Fitting a minibinder to a bacterial 4VR protein

A tryptophan stands out on one helical patch of this target, a bacterial 4-vinyl reductase (4VR) domain-containing protein. It shares the site with two greasy methionines, a tyrosine and two aspartates. Here a 72-residue minibinder was altered in steps against that surface, each step starting from the running best. The structures and outcomes are all predictions from models, and none has been checked by experiment.

Target sequence: MNDYQLLKKTAPKMLDKITMEEKRELLAKSKWTLDSYWMMAVAMNSGWDIANQMNLQVAQRTSKVEMLRLVKLLNMEKIKDRNEFMILFEIAMQTLLPQEYFDYEFQFQSPDKGIGIMKRCYAHTKVKSINVDKDYQCGCFGIRAGWYEAMGVTVKETMIKCLKDGNSRCETVIENITFLS

Starting binder: SDIREVPDFDFDELAQSKNATVKRLFDEMMEHYRRYGRAISDGDKAAVEFYASKLLAIIPLLKKAVEEDRKQ

Co-folded model of the target and the binder:
């Protein structure tokens, strides 16, 4: 067995020491690391207004692509009701976000109105830790807008509490969920 | 042009540094970067020049403090 053949056999055995969930978490964190470095580079070269505008636009475009892949993989291209919407939303939260970085839940207030609760958010934690939170603007609306586009729904969102204002969590009301299919 | 390049620091590591000198210099550098980016967006040329000079002064100090911390 040559050295490369030994390497090809050794690496998978070492990788098997970590779980599939740990591999998923590592990849999800890697995406968010790349995103944060790009955001800072834009801010340092073009200022915060352009950086925030680009962050929102990129968040929406990439999230749409990611959700389109997810709905195709799950055979959920034509969701029709609130239950399918919530299942798909929860799957996206569990697969596309590092679980260490985000602590999120959703609660229905009525058949047509819900509240999303974010207790821990990477963007808030990161920008606070490096003291840029005063000029940073959240891209989370962009992320969810891209998801809604891919799902074929329209939603009215209103943030009523924000971590940036010193609250213990973000609270976002979603209402008027309309299925376009 | 030279301060537009992101410094070769591990920003997450420095943000959580237990070395008081490193942490203080890092926090000051990041405030200068925040203000620099704001000045660009506001079209405030005097503030751009001011915070550019602050960054040019503080980045070498932080690099030295990080190197000294790693020797211990």
């Amino acid at each position: 067995m040559n050295d490369y053949q030994l390497l090809k056999k050794t690496a998978p055995k070492m990788l098997d020491k970590i779980t599939m969930e740990e591999k998923r978490e590592l990849l999800a964190k890697s995406k968010w690391t790349l995103d944060s470095y790009w955001m800072m580079a834009v801010a340092m070269n073009s200022g915060w207004d352009i950086a925030n505008q680009m962050n929102l636009q990129v968040a929406q475009r990439t999230s749409k692509v990611e959700m389109l892949r997810l709905v195709k993989l799950l055979n959920m291209e034509k969701i029709k009701d609130r239950n399918e919407f919530m299942i798909l939303f929860e799957i996206a939260m569990q697969t596309l976000l590092p679980q260490e970085y985000f602590d999120y839940e959703f609660q229905f207030q009525s058949p047509d109105k819900g509240i999303g609760i974010m207790k821990r958010c990477y963007a808030h934690t990161k920008v606070k830790s490096i003291n840029v939170d005063k000029d940073y603007q959240c891209g989370c609306f962009g992320i969810r807008a891209g998801w809604y586009e891919a799902m074929g729904v329209t939603v009215k969102e209103t943030m009523i509490k924000c971590l940036k204002d010193g609250n213990s969590r973000c609270e976002t009301v979603i209402e008027n969920i309309t299925f376009l299919s | 042009s030279d301060i537009r390049e992101v410094p070769d620091f591990d920003f997450d590591e420095l943000a959580q540094s237990k070395n008081a000198t490193v942490k203080r210099l890092f926090d000051e550098m990041m405030e200068h970067y925040r203000r620099y980016g704001r000045a660009i967006s506001d079209g405030d040329k005097a503030a751009v020049e001011f915070y550019a000079s602050k960054l040019l002064a503080i980045i070498p100090l932080l690099k030295k403090a990080v190197e000294e911390d790693r020797k211990q």

The first step was D10N. Judged against the starting design, the variant's predicted hold on the target was firmer. The aspartate, in a binder loop, had made no lasting contact, and the asparagine only grazed the target's Y37. Removing a negative charge may have helped, but so faint a contact explains little. D10N was carried forward.

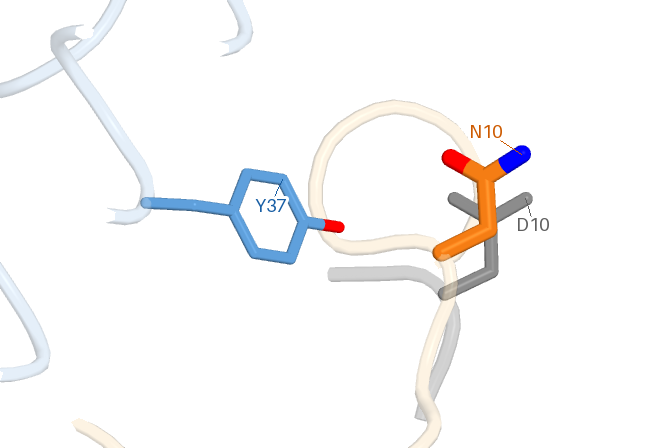
D10N beside the target's Y37, with the old side chain in gray, the new one in orange and target residues in blue. Here and below, any dashes link polar atoms that lie close in one sampled model; some don't hold up in repeat predictions, and the text doesn't count them.

The S41Y variant was predicted to bind the target far worse. The serine, in the binder's third helix, had rested against the target's D49 and hydrogen-bonded to the backbone of W48 and D49. With tyrosine, no reliable bound arrangement emerged. A bulky ring probably could not fit where a small hydroxyl reached the main chain, and the serine stayed.

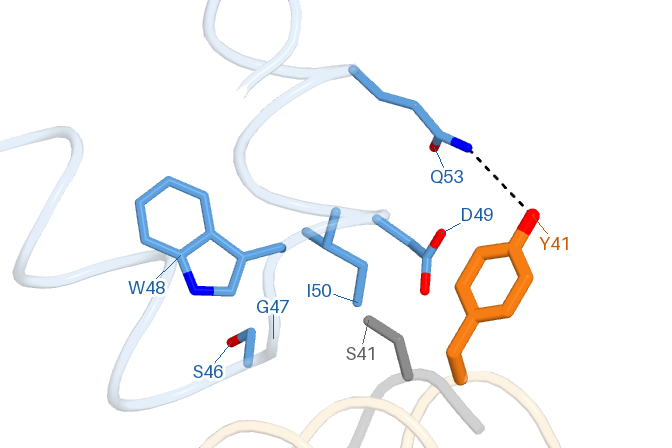
S41Y with the target's S46, G47, W48, D49, I50 and Q53.

In the variant combining D12E and Y33F, the modelled bond with the target was stronger than in the running best. In the binder's second helix, glutamate kept the aspartate's salt bridge to the target's K126 and also lay against that lysine. In the third helix, the tyrosine had touched the target's M44, whereas phenylalanine met M40, M44 and W48. A ring without a hydroxyl plausibly suits that oily patch, though neither change can be credited alone. Both were kept.

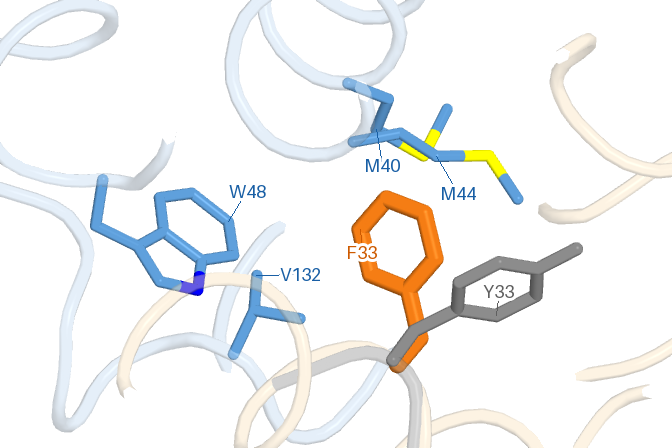
Y33F among the target's M40, M44, W48 and V132.

In silico, the F11L variant's affinity declined sharply relative to the running best. The phenylalanine, in the second helix, had leaned on the target's Y37 and M40, and the leucine variant could not be placed with confidence. Leucine is hydrophobic too, so shape may have been the problem. The change was dropped.

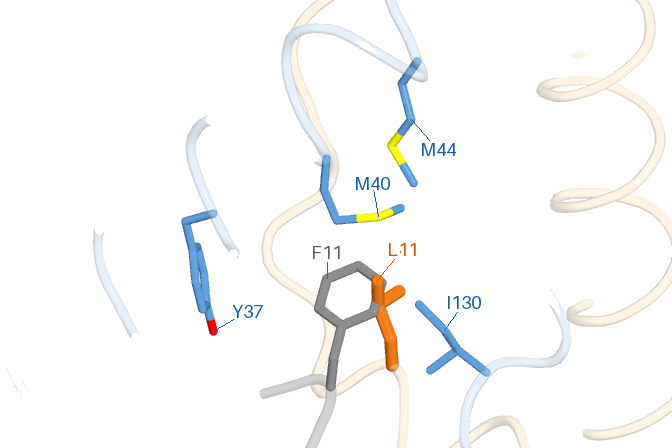
F11L with the target's Y37, M40, M44 and I130.

With N10S in place, predicted binding was far weaker than for the running best. The loop asparagine had only brushed the target's Y37, yet serine left the binder without a convincing position. The contacts do not account for so large an effect. Asparagine remained.

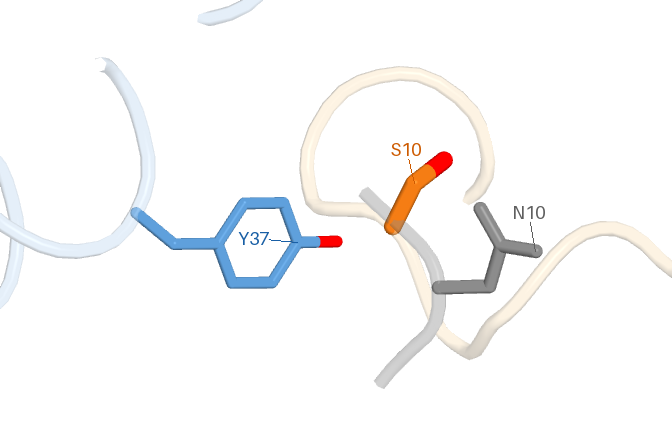
N10S near the target's Y37.

Judged against the running best, the F33D variant's computed hold was far looser. The change replaced the ring lying against the target's M40, M44 and W48 with a short, charged side chain, and no dependable complex resulted. Burying a carboxylate among nonpolar groups is costly, which likely compounded the lost packing. The binder kept F33.

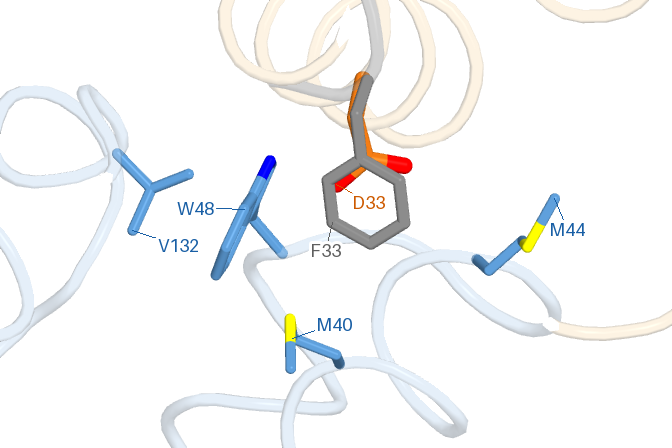
F33D laid onto the earlier design's pose, with the target's M40, M44, W48 and V132.

The R4T variant was predicted to bind worse. In the binder's first helix, threonine preserved the arginine's backbone hydrogen bond to the target's N45 but lost its contact with M44. The binder's I3 picked up that methionine, apparently without making up for the arginine's long chain. The change was set aside.

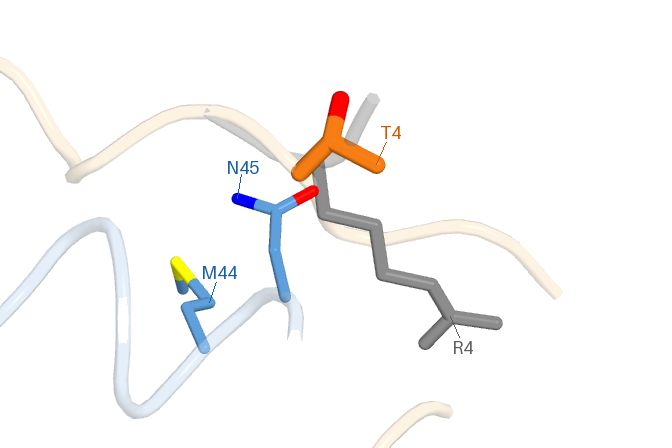
R4T beside the target's M44 and N45.

In the F9I variant, the modelled bond was much weaker than in the running best. This loop phenylalanine had hydrogen-bonded to the target's Y37 through its backbone, and with isoleucine the binder's placement became uncertain. Isoleucine has the same backbone groups, so the ring may have mattered indirectly, by shaping the loop. It was retained.

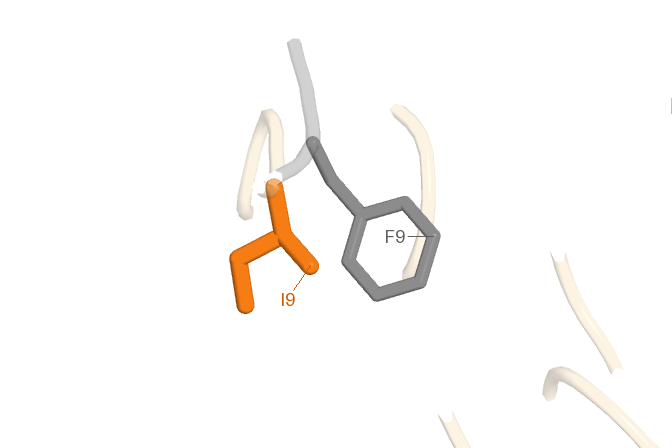
F9I, with no target residue close enough to be drawn.

The R34I variant's computed affinity fell steeply. From the third helix, the arginine had made a backbone hydrogen bond to the target's W48, lain along V132, K134 and D135, and formed a salt bridge with D135. The variant had no clear binding mode, probably because isoleucine offers neither the reach nor the charge. The arginine stayed.

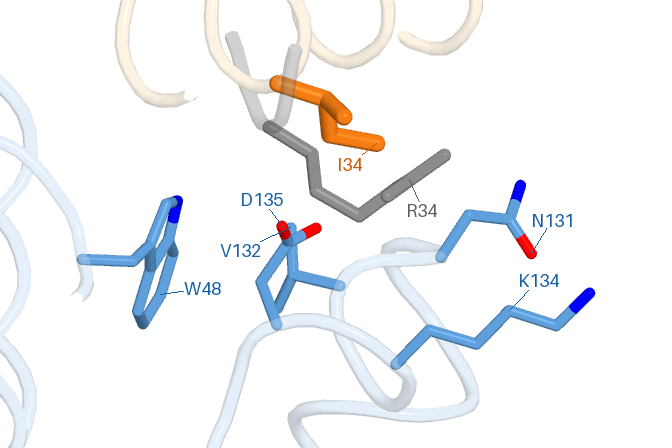
R34I with the target's W48, N131, V132, K134 and D135.

With R4F and S41K in place, predicted binding was far weaker than for the running best. Phenylalanine kept the backbone bond to the target's N45 but, like threonine, lost M44. Lysine gained a salt bridge with the target's D49 while giving up the serine's hydrogen bonds to the main chain. The whole binder shifted: its F9 and F11 lost the target's Y37, while its V6 and F11 met M44. The blame cannot be divided, though the result fits a need for something small at binder position 41. Neither change was kept.

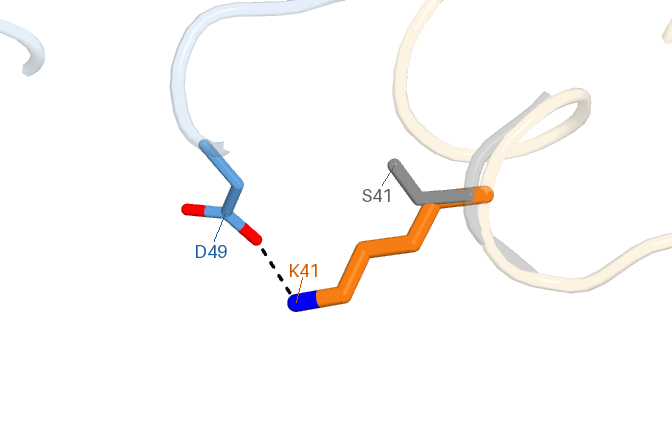
S41K and the target's D49, with the old binder laid onto the new pose.

Judged against the running best, the A15L variant's modelled hold was much looser. The alanine, in the second helix, had sat against the target's S129. Leucine reached I130 as well, but the binder's E12 lost both its packing and its salt bridge with the target's K126. The extra bulk may have pried that pair apart, and alanine was retained.

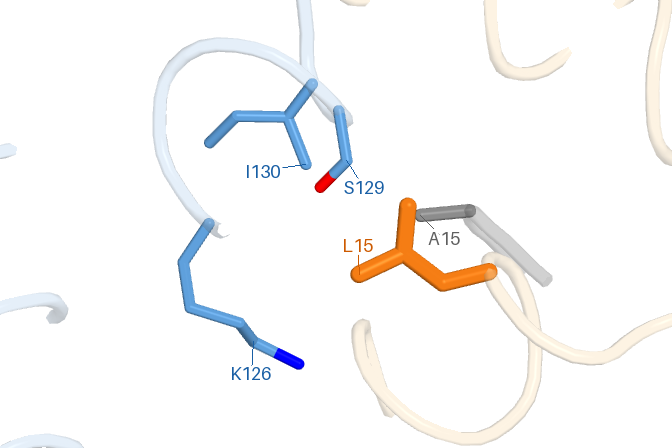
A15L with the target's K126, S129 and I130.

The variant carrying F11I and D27Y was predicted to bind about as well as the running best. Isoleucine kept the phenylalanine's contacts with the target's Y37 and M40, adding I130 and a backbone hydrogen bond to Y37. In the third helix, the aspartate had skimmed the target's N131, and tyrosine made a backbone hydrogen bond to it. Binder position 11 thus did not strictly need a ring, although it is unclear whether isoleucine fitted better than leucine or D27Y offset a loss. The running best was unchanged.

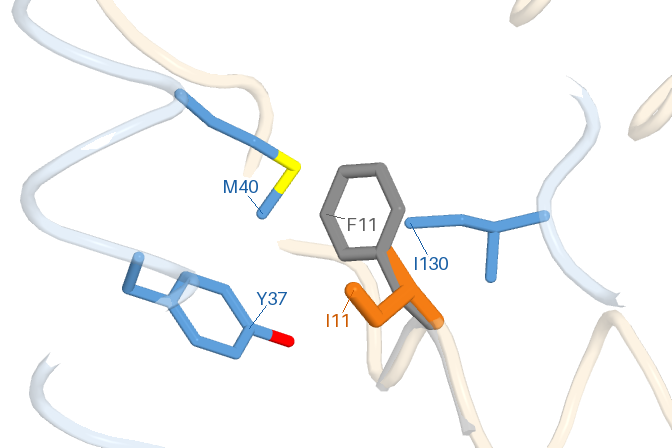
F11I among the target's Y37, M40 and I130.

In silico, the P7F variant's affinity improved over the running best. The proline, in the first helix, had scarcely reached the target's M44, while phenylalanine spread across Y37, M40, A41 and M44. Its neighbours adjusted. The binder's I3 and V6 gained the target's M44 and its F11 gained I130, while its R4 lost the bond to N45 and its V6 left M40 and A41. Covering this hydrophobic face with a broad ring seems to have outweighed those losses. P7F was carried forward.

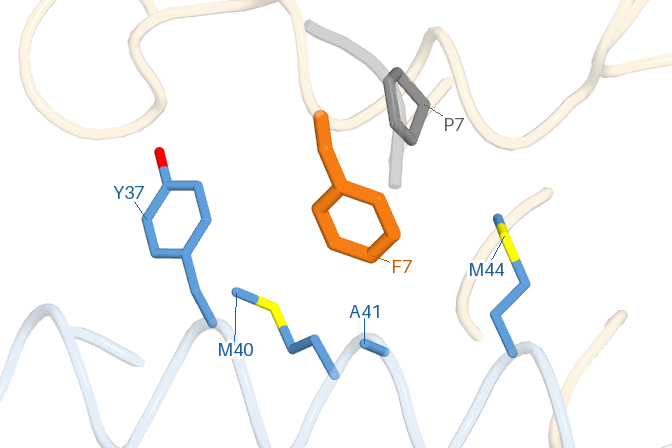
P7F with the target's Y37, M40, A41 and M44.

In the variant with A15K and R34L, the predicted bond was far weaker than in the running best, and no trustworthy complex emerged. One change put a long side chain where alanine had met the target's S129, and the other removed the arginine that touched W48 and paired with D135. Both echo earlier losses at these positions, so either could have been responsible. Both were discarded.

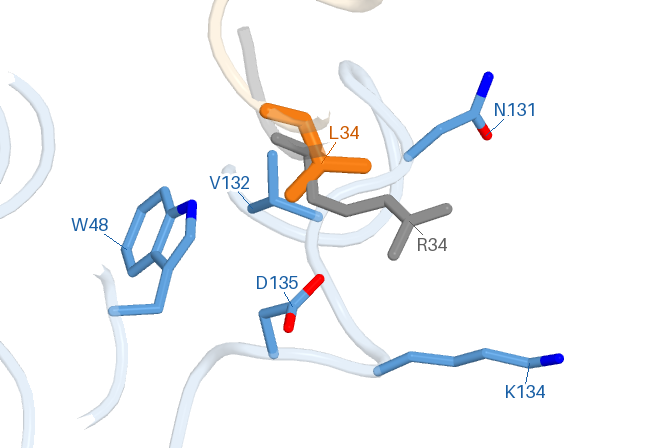
R34L with the target's W48, N131, V132, K134 and D135.

With R38Y in place, computed binding was much weaker than for the running best. This third-helix arginine had rested on the target's W48 and formed salt bridges with both D49 and D135. Neutral tyrosine cannot replace those charge pairs, which may be why the variant found no settled position. The arginine was kept.

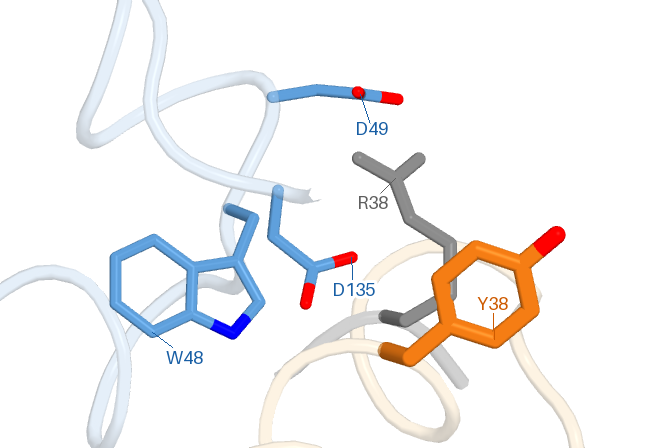
R38Y with the target's W48, D49 and D135.

The best design overall carried P7F, D10N, D12E and Y33F. It was predicted to bind far better than the starting design, with a confidently modelled interface.

Final binder: SDIREVFDFNFEELAQSKNATVKRLFDEMMEHFRRYGRAISDGDKAAVEFYASKLLAIIPLLKKAVEEDRKQ

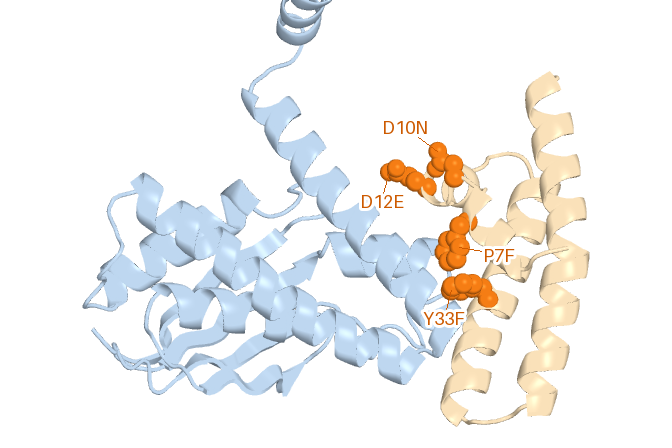
The whole final complex, with the target in pale blue, the binder in pale orange and the side chains that differ from the start as orange spheres.

For this target, the predictions favor a binder that covers Y37, M40, M44 and W48 with hydrophobic side chains. That means phenylalanine at binder positions 7 and 33, and phenylalanine or possibly isoleucine at 11, while the binder's F26 and M30, never varied, cover the target's I130. They also favor matched charges around that patch: arginines at binder positions 34 and 38 facing the target's acidic D49 and D135, and an acidic residue at 12 facing K126. Small residues appear to suit the close approaches, with alanine at binder position 15 and a hydrogen-bonding serine at 41. The binder's loop fared best with F9 and N10, and its position 4 with arginine. The predictions argue against a charge in the methionine patch, bulk at 15 or 41, and trading a salt-bridging arginine for an uncharged side chain.